User: Which surface does this nanobody cover on its target, a DUF4097 family beta strand repeat protein from Streptomyces?

Target: MKLRTSNGDVTVEDARGGAIDARTSNGEMTIDTAAPQNIKARTTNGNLTVTAPPATDRISADDSQGDKEVAFKDDPSGKYRLDLSTTNGDLTVGPGD

Starting nanobody: QVQLQESGGGLVQAGGSLRLSCAASGSSLSDYPVGWYRQAPGKLRELVAAIYTRGQTNYADSVKGRFTISRDNAKNTVYLQMNSLKAEDTAVYYCNADRTRRREDYDYWGQGTQVTVSS

Co-folded model of the target and the binder:
């Protein structure tokens, strides 16, 4: 799944597999998955929130100018990769409720 | 900053059980996601089990059904109960409670506790 916009929010709900590649420049990005999968998510000017089931994933989370909270434990041997980035916004990734 | 002490490792025959403890000082573990990791010689460190601040747990496929992670907040301790041990479970086991993660910074690790499973 590839999602691209320049000026708009990106919302992915209840994704159950298949890689996610999502980008926007000026918008919030919210990704909620129900199964382990590769996630690449980027925004420049907006918050990035990823809610996923607990898993043993490899995590790279970059936030240049905001608050960053990574609530998962990183697994360098993990099968799936979470590659997450924002420049001017908050980045949150975790298991949710 | 949290200081962690792992204990409970040792030599055990295949099919046996061990219980590892991760006791913390400095801060309450209830505020942190806690993970048990293991590393055998020549292999990458792997996440074996995690318990998150809201009580969700996760396990590596290789240990699911055999290992149980739990938390005792009154003792500020996280446990890993390891049942039905196999030779491939032989490794140094490490506890980690650092919530913050940077791209190249996978946290500092203590000395760990050795688990050796003999046939």
């Amino acid at each position: 799944m590839k999602l691209r916009t320049s000026n708009g929010d990106v919302t992915v709900e209840d994704a159950r597999g298949g890689a996610i590649d999502a980008r926007t420049s000026n918008g919030e990005m919210t990704i909620d998955t129900a199964a382990p999968q590769n996630i690449k998510a980027r925004t420049t000017n907006g918050n990035l929130t990823v809610t996923a089931p607990p898993a043993t994933d490899r995590i790279s989370a970059d936030d240049s100018q905001g608050d960053k909270e990574v609530a998962f434990k990183d697994d360098p041997s993990g099968k799936y990769r979470l590659d997450l980035s924002t420049t001017n916004g908050d980045l949150t990734v975790g298991p949710g409720d | 900053q949290v200081q962690l002490q792992e204990s409970g490792g040792g030599l055990v025959q295949a099919g046996g059980s061990l219980r590892l403890s991760c006791a913390a000082s400095g801060s309450s573990l209830s505020d942190y996601p806690v993970g048990w990791y293991r590393q055998a010689p020549g292999k990458l460190r792997e996440l074996v089990a995690a318990i998150y601040t809201r009580g969700q747990t996760n396990y590596a496929d290789s240990v699911k059904g055999r290992f149980t992670i739990s938390r005792d907040n009154a003792k500020n301790t996280v446990y890993l109960q390891m049942n039905s041990l196999k030779a491939e479970d032989t490794a140094v086991y490490y506890c980690n409670a650092d919530r913050t993660r940077r791209r190249e910074d996978y946290d500092y690790w203590g000395q760990g506790t050795q688990v050796t499973v003999s046939s």

Reply: The modelled site spans strands and loops from target P54 to S77, plus P95, though the starting design has no reliable pose. All structures and outcomes here come from computation, not experiment. Numbering is sequential along each chain, with no antibody scheme, and substitutions are always in the nanobody.

User: Is G35D, in CDR1, favourable? The glycine has no dependable contacts to begin with.

Reply: No, it is predicted to be unfavourable. The pose remains uncertain, so contacts cannot explain why.

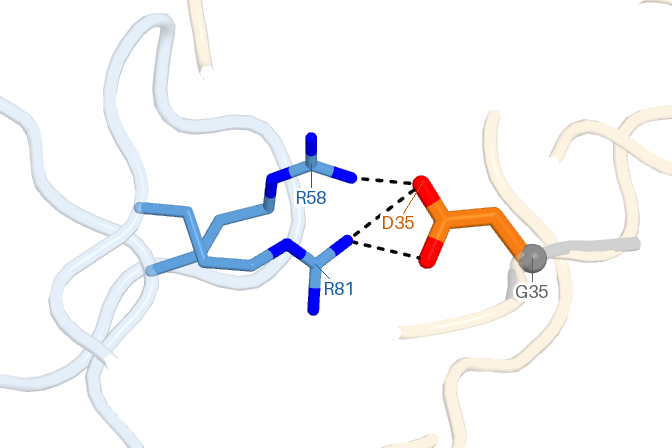
G35D near target R58 and R81, with old side chains gray, new ones orange and target residues blue. In every panel, a dashed line is a polar contact in that particular model; the text follows the consensus of the predictions, so the two can differ.

User: Imagine the start with only R54W, replacing a CDR2 arginine that has no known partner. How does affinity compare?

Reply: Predicted affinity is far higher, making this the current lead. W54 rests against target A71, F72 and P95. Its broad ring probably suits this nonpolar patch better than a flexible, charged chain.

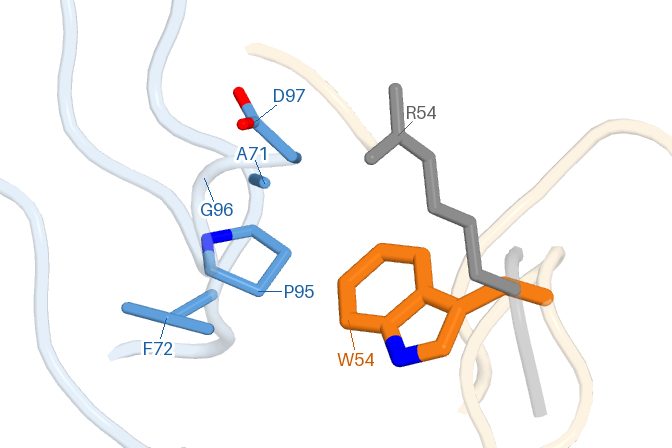
R54W with target A71, F72 and P95.

User: R99, in CDR3, grazes target E69 and V70. Does R99W improve or worsen binding?

Reply: It greatly worsens predicted binding, leaving no reliable pose. Losing positive charge near target E69 may matter, as may the added bulk.

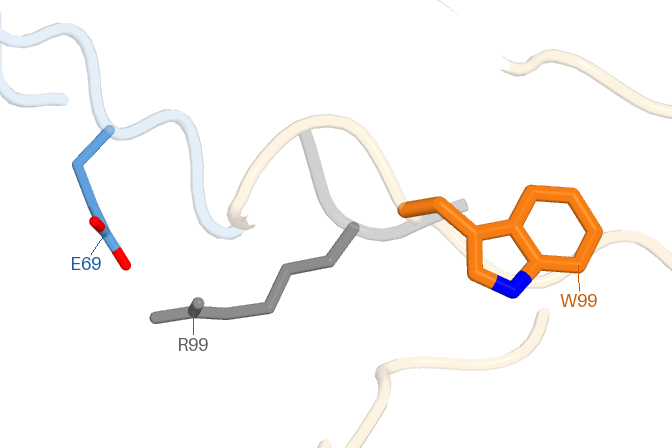
R99W with target E69.

User: Y52, in CDR2, lies against target F72 and K73 and hydrogen-bonds to the latter's backbone. What does Y52R do?

Reply: It sharply lowers computed affinity, and the pose becomes uncertain. Arginine removes the ring and puts positive charge beside a lysine, both plausible costs.

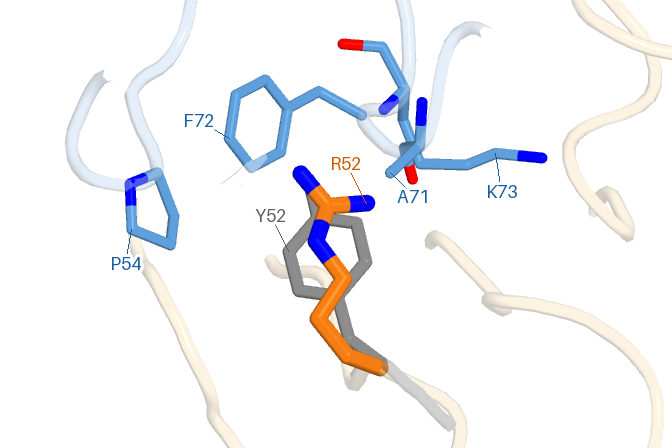
Y52R with target F72 and K73.

User: What change is expected from G35Q with N96Y? G35 brushes target K73, while N96, in CDR3, hydrogen-bonds to it through backbone and side chain.

Reply: A large predicted decrease in affinity, with no settled pose. Either larger residue could crowd that lysine.

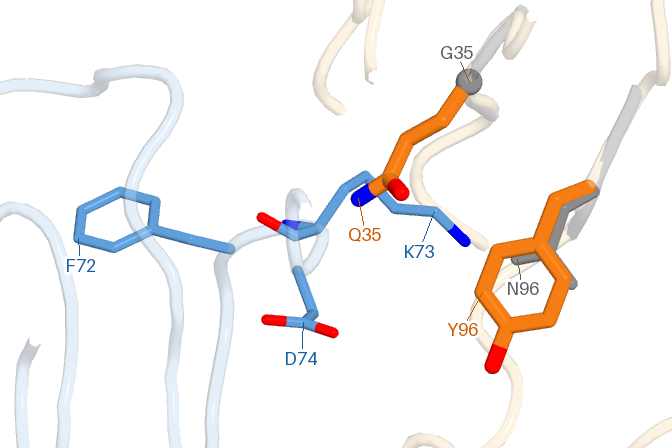
G35Q and N96Y with target F72, K73 and D74.

User: Is P33E with R102E favourable? P33, in CDR1, rests on target K73, and R102, in CDR3, skims target K68.

Reply: No, the prediction is strongly unfavourable, with no dependable pose. Despite those lysines, the site has several acidic residues that might repel added negative charge.

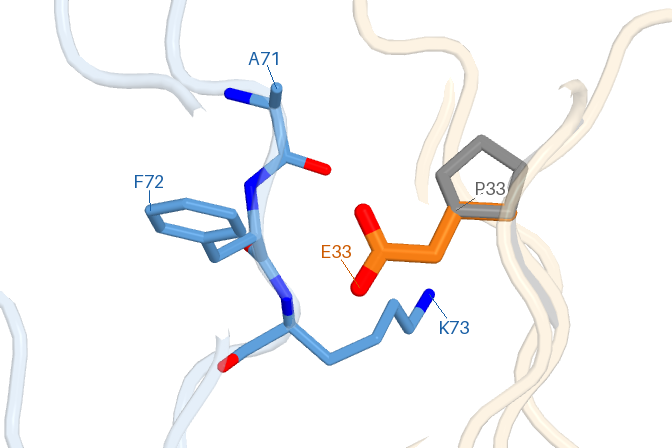
P33E with target A71, F72 and K73.

User: Suppose the current lead takes W54F and Q56Y, both in CDR2. W54 covers target A71, F72 and P95, and Q56 meets target P54. How does that compare?

Reply: Modelled affinity is lower. F54 keeps no steady contact, Y56 meets target P95, and nanobody D98 gains a salt bridge to target K73. Losing the tryptophan's packing may outweigh that gain, though the substitutions act together here.

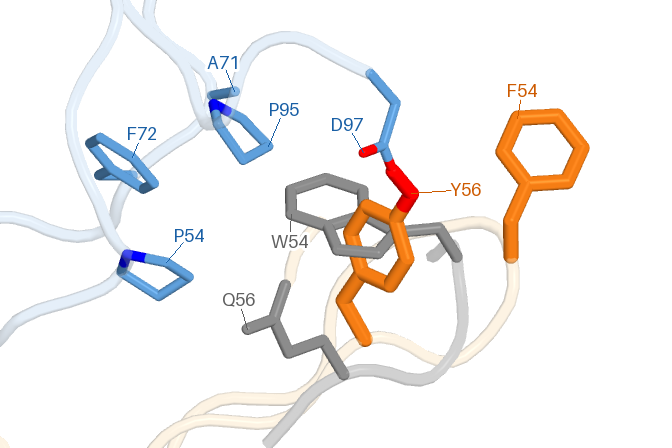
W54F and Q56Y with target P54, A71, F72 and P95.

User: A97, in CDR3, lightly touches target K73. Does A97Q help or hurt?

Reply: It hurts predicted binding badly, and no clear pose emerges. There may be little room for a longer side chain.

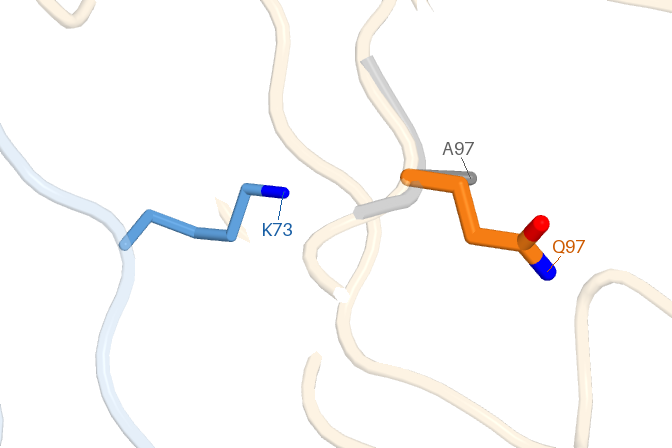
A97Q with target K73.

User: What do G35S and T100A do? G35 grazes target K73, and T100, in CDR3, grazes target K68.

Reply: They greatly lower computed affinity and unsettle the pose. Such faint contacts explain little, and either substitution could be responsible.

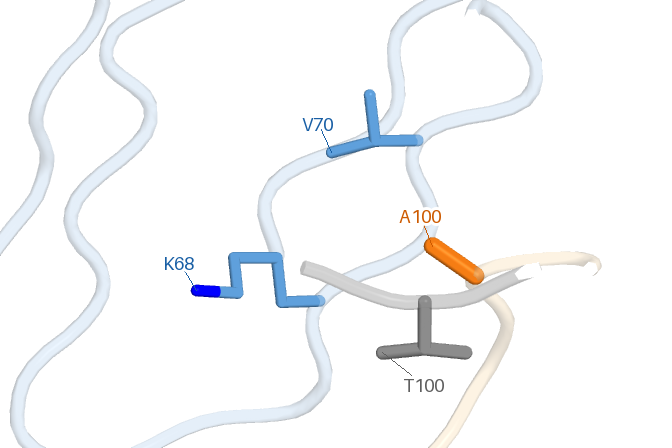
T100A with target K68 and V70.

User: What is expected from Y52F with N58R? Y52 packs against target F72 and K73, and N58, also in CDR2, against target P54 and A55. Each makes a hydrogen bond to target backbone.

Reply: A steep fall in predicted affinity, without a reliable pose. Phenylalanine lacks the hydrogen-bonding hydroxyl, but the long, charged arginine could equally be the cause.

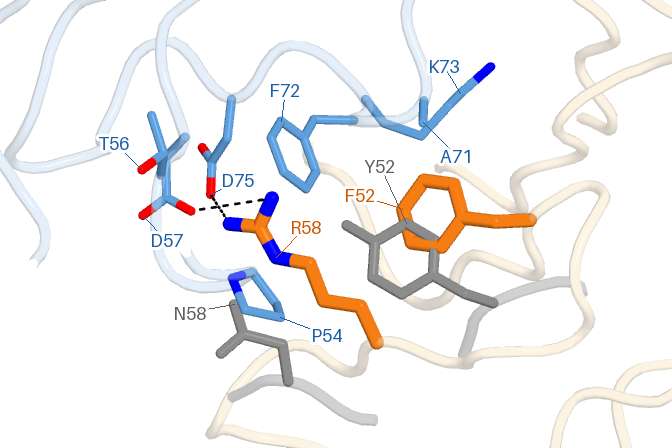
Y52F and N58R with target P54, T56, F72 and K73.

User: Is R99L with R103S favourable? These CDR3 arginines brush the target, R99 at E69 and V70, and R103 at K68.

Reply: No, it is modelled as very unfavourable, and the pose is uncertain. Both R99 variants lose positive charge near target E69, suggesting that it matters, though R103S may contribute.

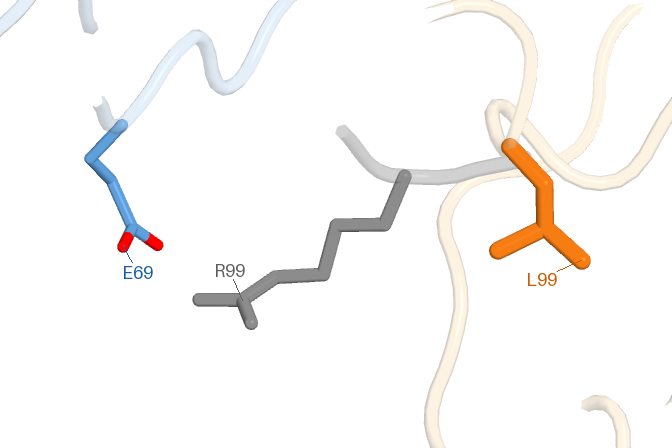
R99L with target E69.

User: Picture only Y59Q, where the CDR2 tyrosine just reaches target T56. How does affinity compare?

Reply: Predicted affinity is roughly unchanged, and the current lead stays. Glutamine makes the same faint contact, so this position seems peripheral.

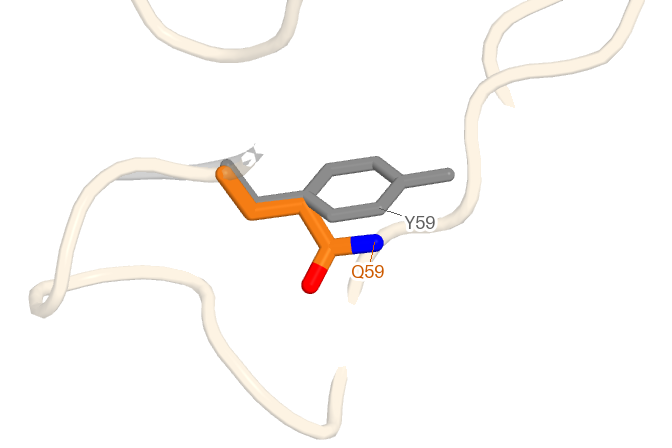
Y59Q, with no target residue near enough to draw.

User: Does P33G improve or worsen binding? The proline sits against target K73.

Reply: It improves predicted binding and joins R54W in the current lead. The G33 backbone hydrogen-bonds to target K73, while nanobody N96 packs against that lysine and D98 forms a salt bridge with it. Removing the rigid ring probably lets these groups settle around it.

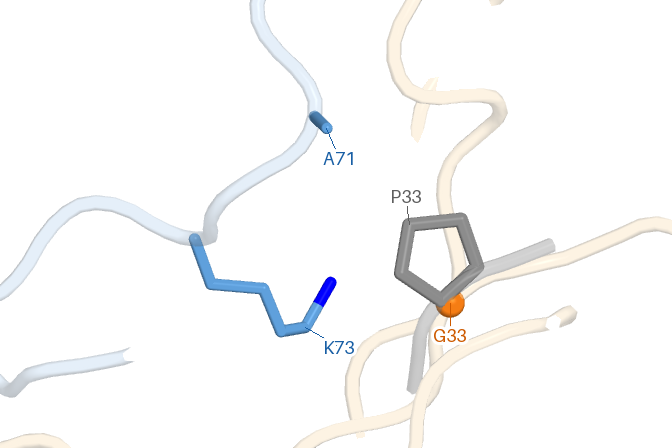
P33G with target A71 and K73.

User: What does A97K do, given the alanine's slight contact with target K73?

Reply: It lowers modelled affinity drastically, leaving no trustworthy pose. Charge repulsion is possible, but neutral glutamine also fares badly, so size is the simpler inference.

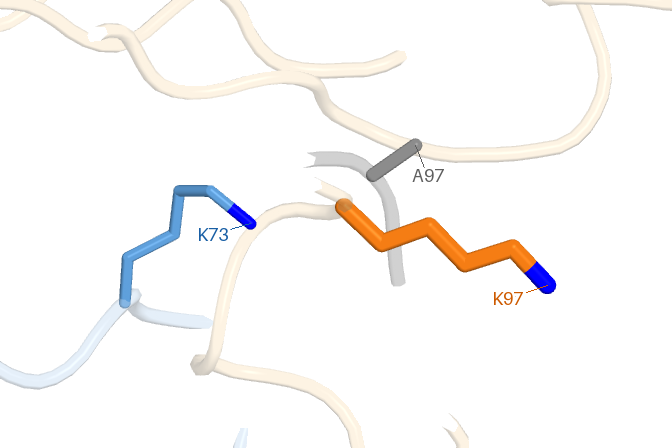
A97K with target K73.

User: What is expected from W54F alone, replacing the tryptophan on target A71, F72 and P95?

Reply: A decrease in predicted affinity. F54 meets target P54, F72 and P95 but misses A71, and nanobody N96 stops packing against target K73. The smaller ring seems to fill the patch less well.

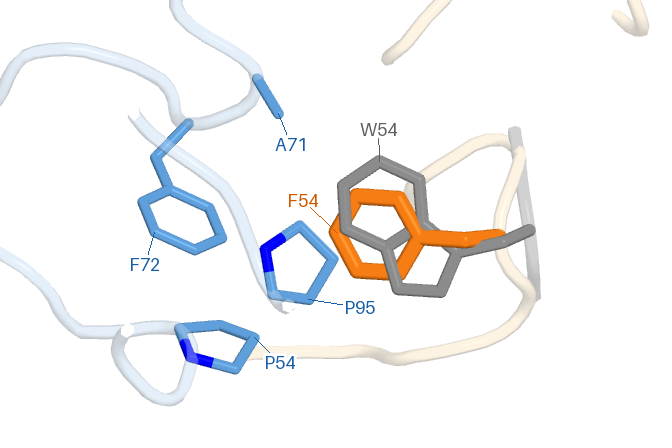
W54F with target P54, A71, F72 and P95.

User: Is Y52V favourable? The tyrosine still lies on target F72 and K73, bonded to the lysine's backbone.

Reply: No, it is predicted to be highly unfavourable, with no clear pose. Valine is hydrophobic but probably too short to replace the ring, and its side chain cannot make the hydrogen bond.

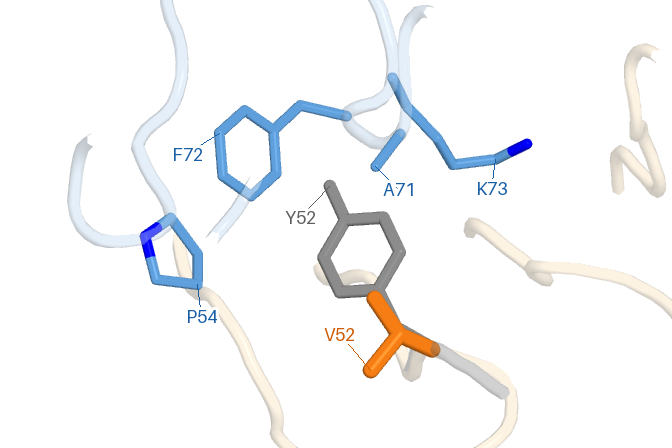
Y52V with target F72 and K73.

User: Imagine G33N with R103I. The G33 backbone bonds to target K73, and R103 now grazes target G66. How does affinity compare?

Reply: Computed affinity is lower. N33 keeps that bond and adds one to the target's A71 backbone, while I103 skims target K68. The contacts do not explain the loss or show which substitution causes it.

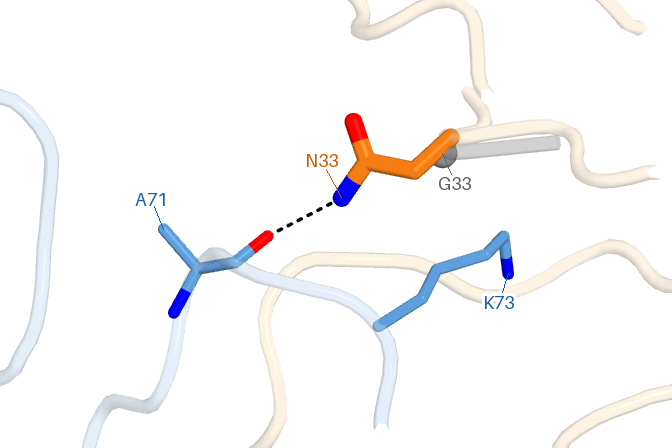
G33N with target A71 and K73.

User: Do N58L and T100N improve or worsen binding? N58 sits on target P54 and A55, bonding to the A55 backbone, and T100 now rests on target A71.

Reply: They improve predicted binding and are carried forward. L58 gives up the hydrogen bond but packs across target P54, A55 and T56. N100 lies against target E69 and A71, hydrogen-bonds to E69 and pairs backbones with V70.

Nanobody R101 gains packing on target V70 and a bond to the target's F72 backbone, and R103 gains one to the target's D63 backbone. Nanobody L47 and N96 lose packing on target T56 and K73, respectively. Closer pairing of CDR3 with the strand could explain the gain, but neither substitution can be credited alone.

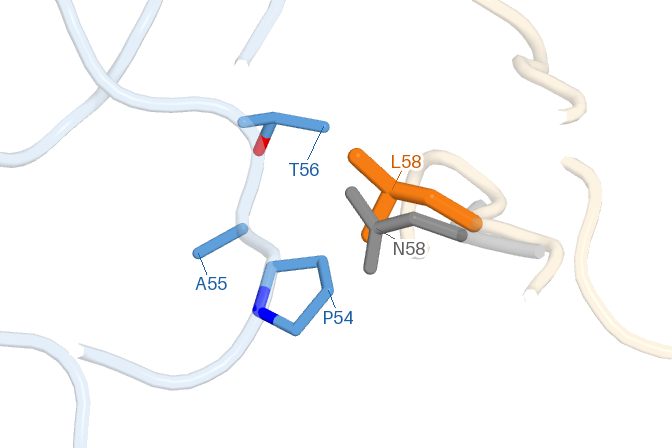
N58L with target P54, A55 and T56.

User: Which candidate is best overall?

Reply: The one carrying P33G, R54W, N58L and T100N. It has a confidently modelled interface and far stronger predicted binding than the start.

Final nanobody: QVQLQESGGGLVQAGGSLRLSCAASGSSLSDYGVGWYRQAPGKLRELVAAIYTWGQTLYADSVKGRFTISRDNAKNTVYLQMNSLKAEDTAVYYCNADRNRRREDYDYWGQGTQVTVSS

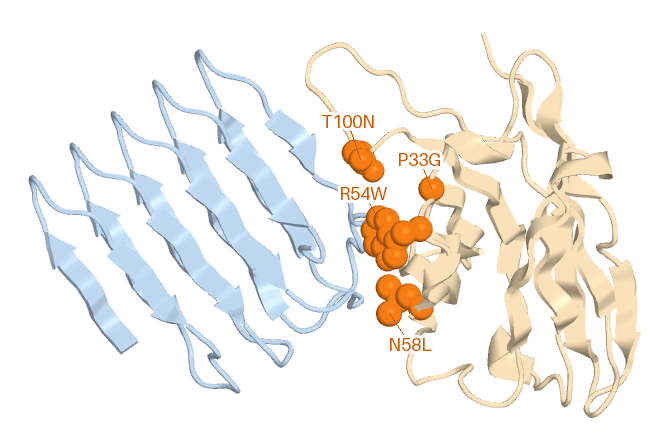
The final complex, with the target pale blue, the nanobody pale orange and substituted side chains as orange spheres.

User: So what does this target want from a binder?

Reply: The predictions favor surrounding target K73 with polar partners: the nanobody's G33 backbone, N96 and acidic D98, with Y52 supplying a ring and a hydrogen bond. Framework Y37 and L47 add packing there. The target's A71, F72 and P95 patch suits a large aromatic at nanobody position 54, tryptophan over phenylalanine.

As a pair, nonpolar L58 against target P54 to T56 and polar N100 along target E69 to A71 are favored. So is keeping the CDR3 arginines, with R99 near target E69 and R103 forming a salt bridge to target D63.

The predictions argue against replacing Y52 or R99 and against enlarging A97. Every candidate that replaces G35 also fares worse, though only aspartate is tried alone, and on the uncertain starting pose. Position 59 appears to tolerate glutamine.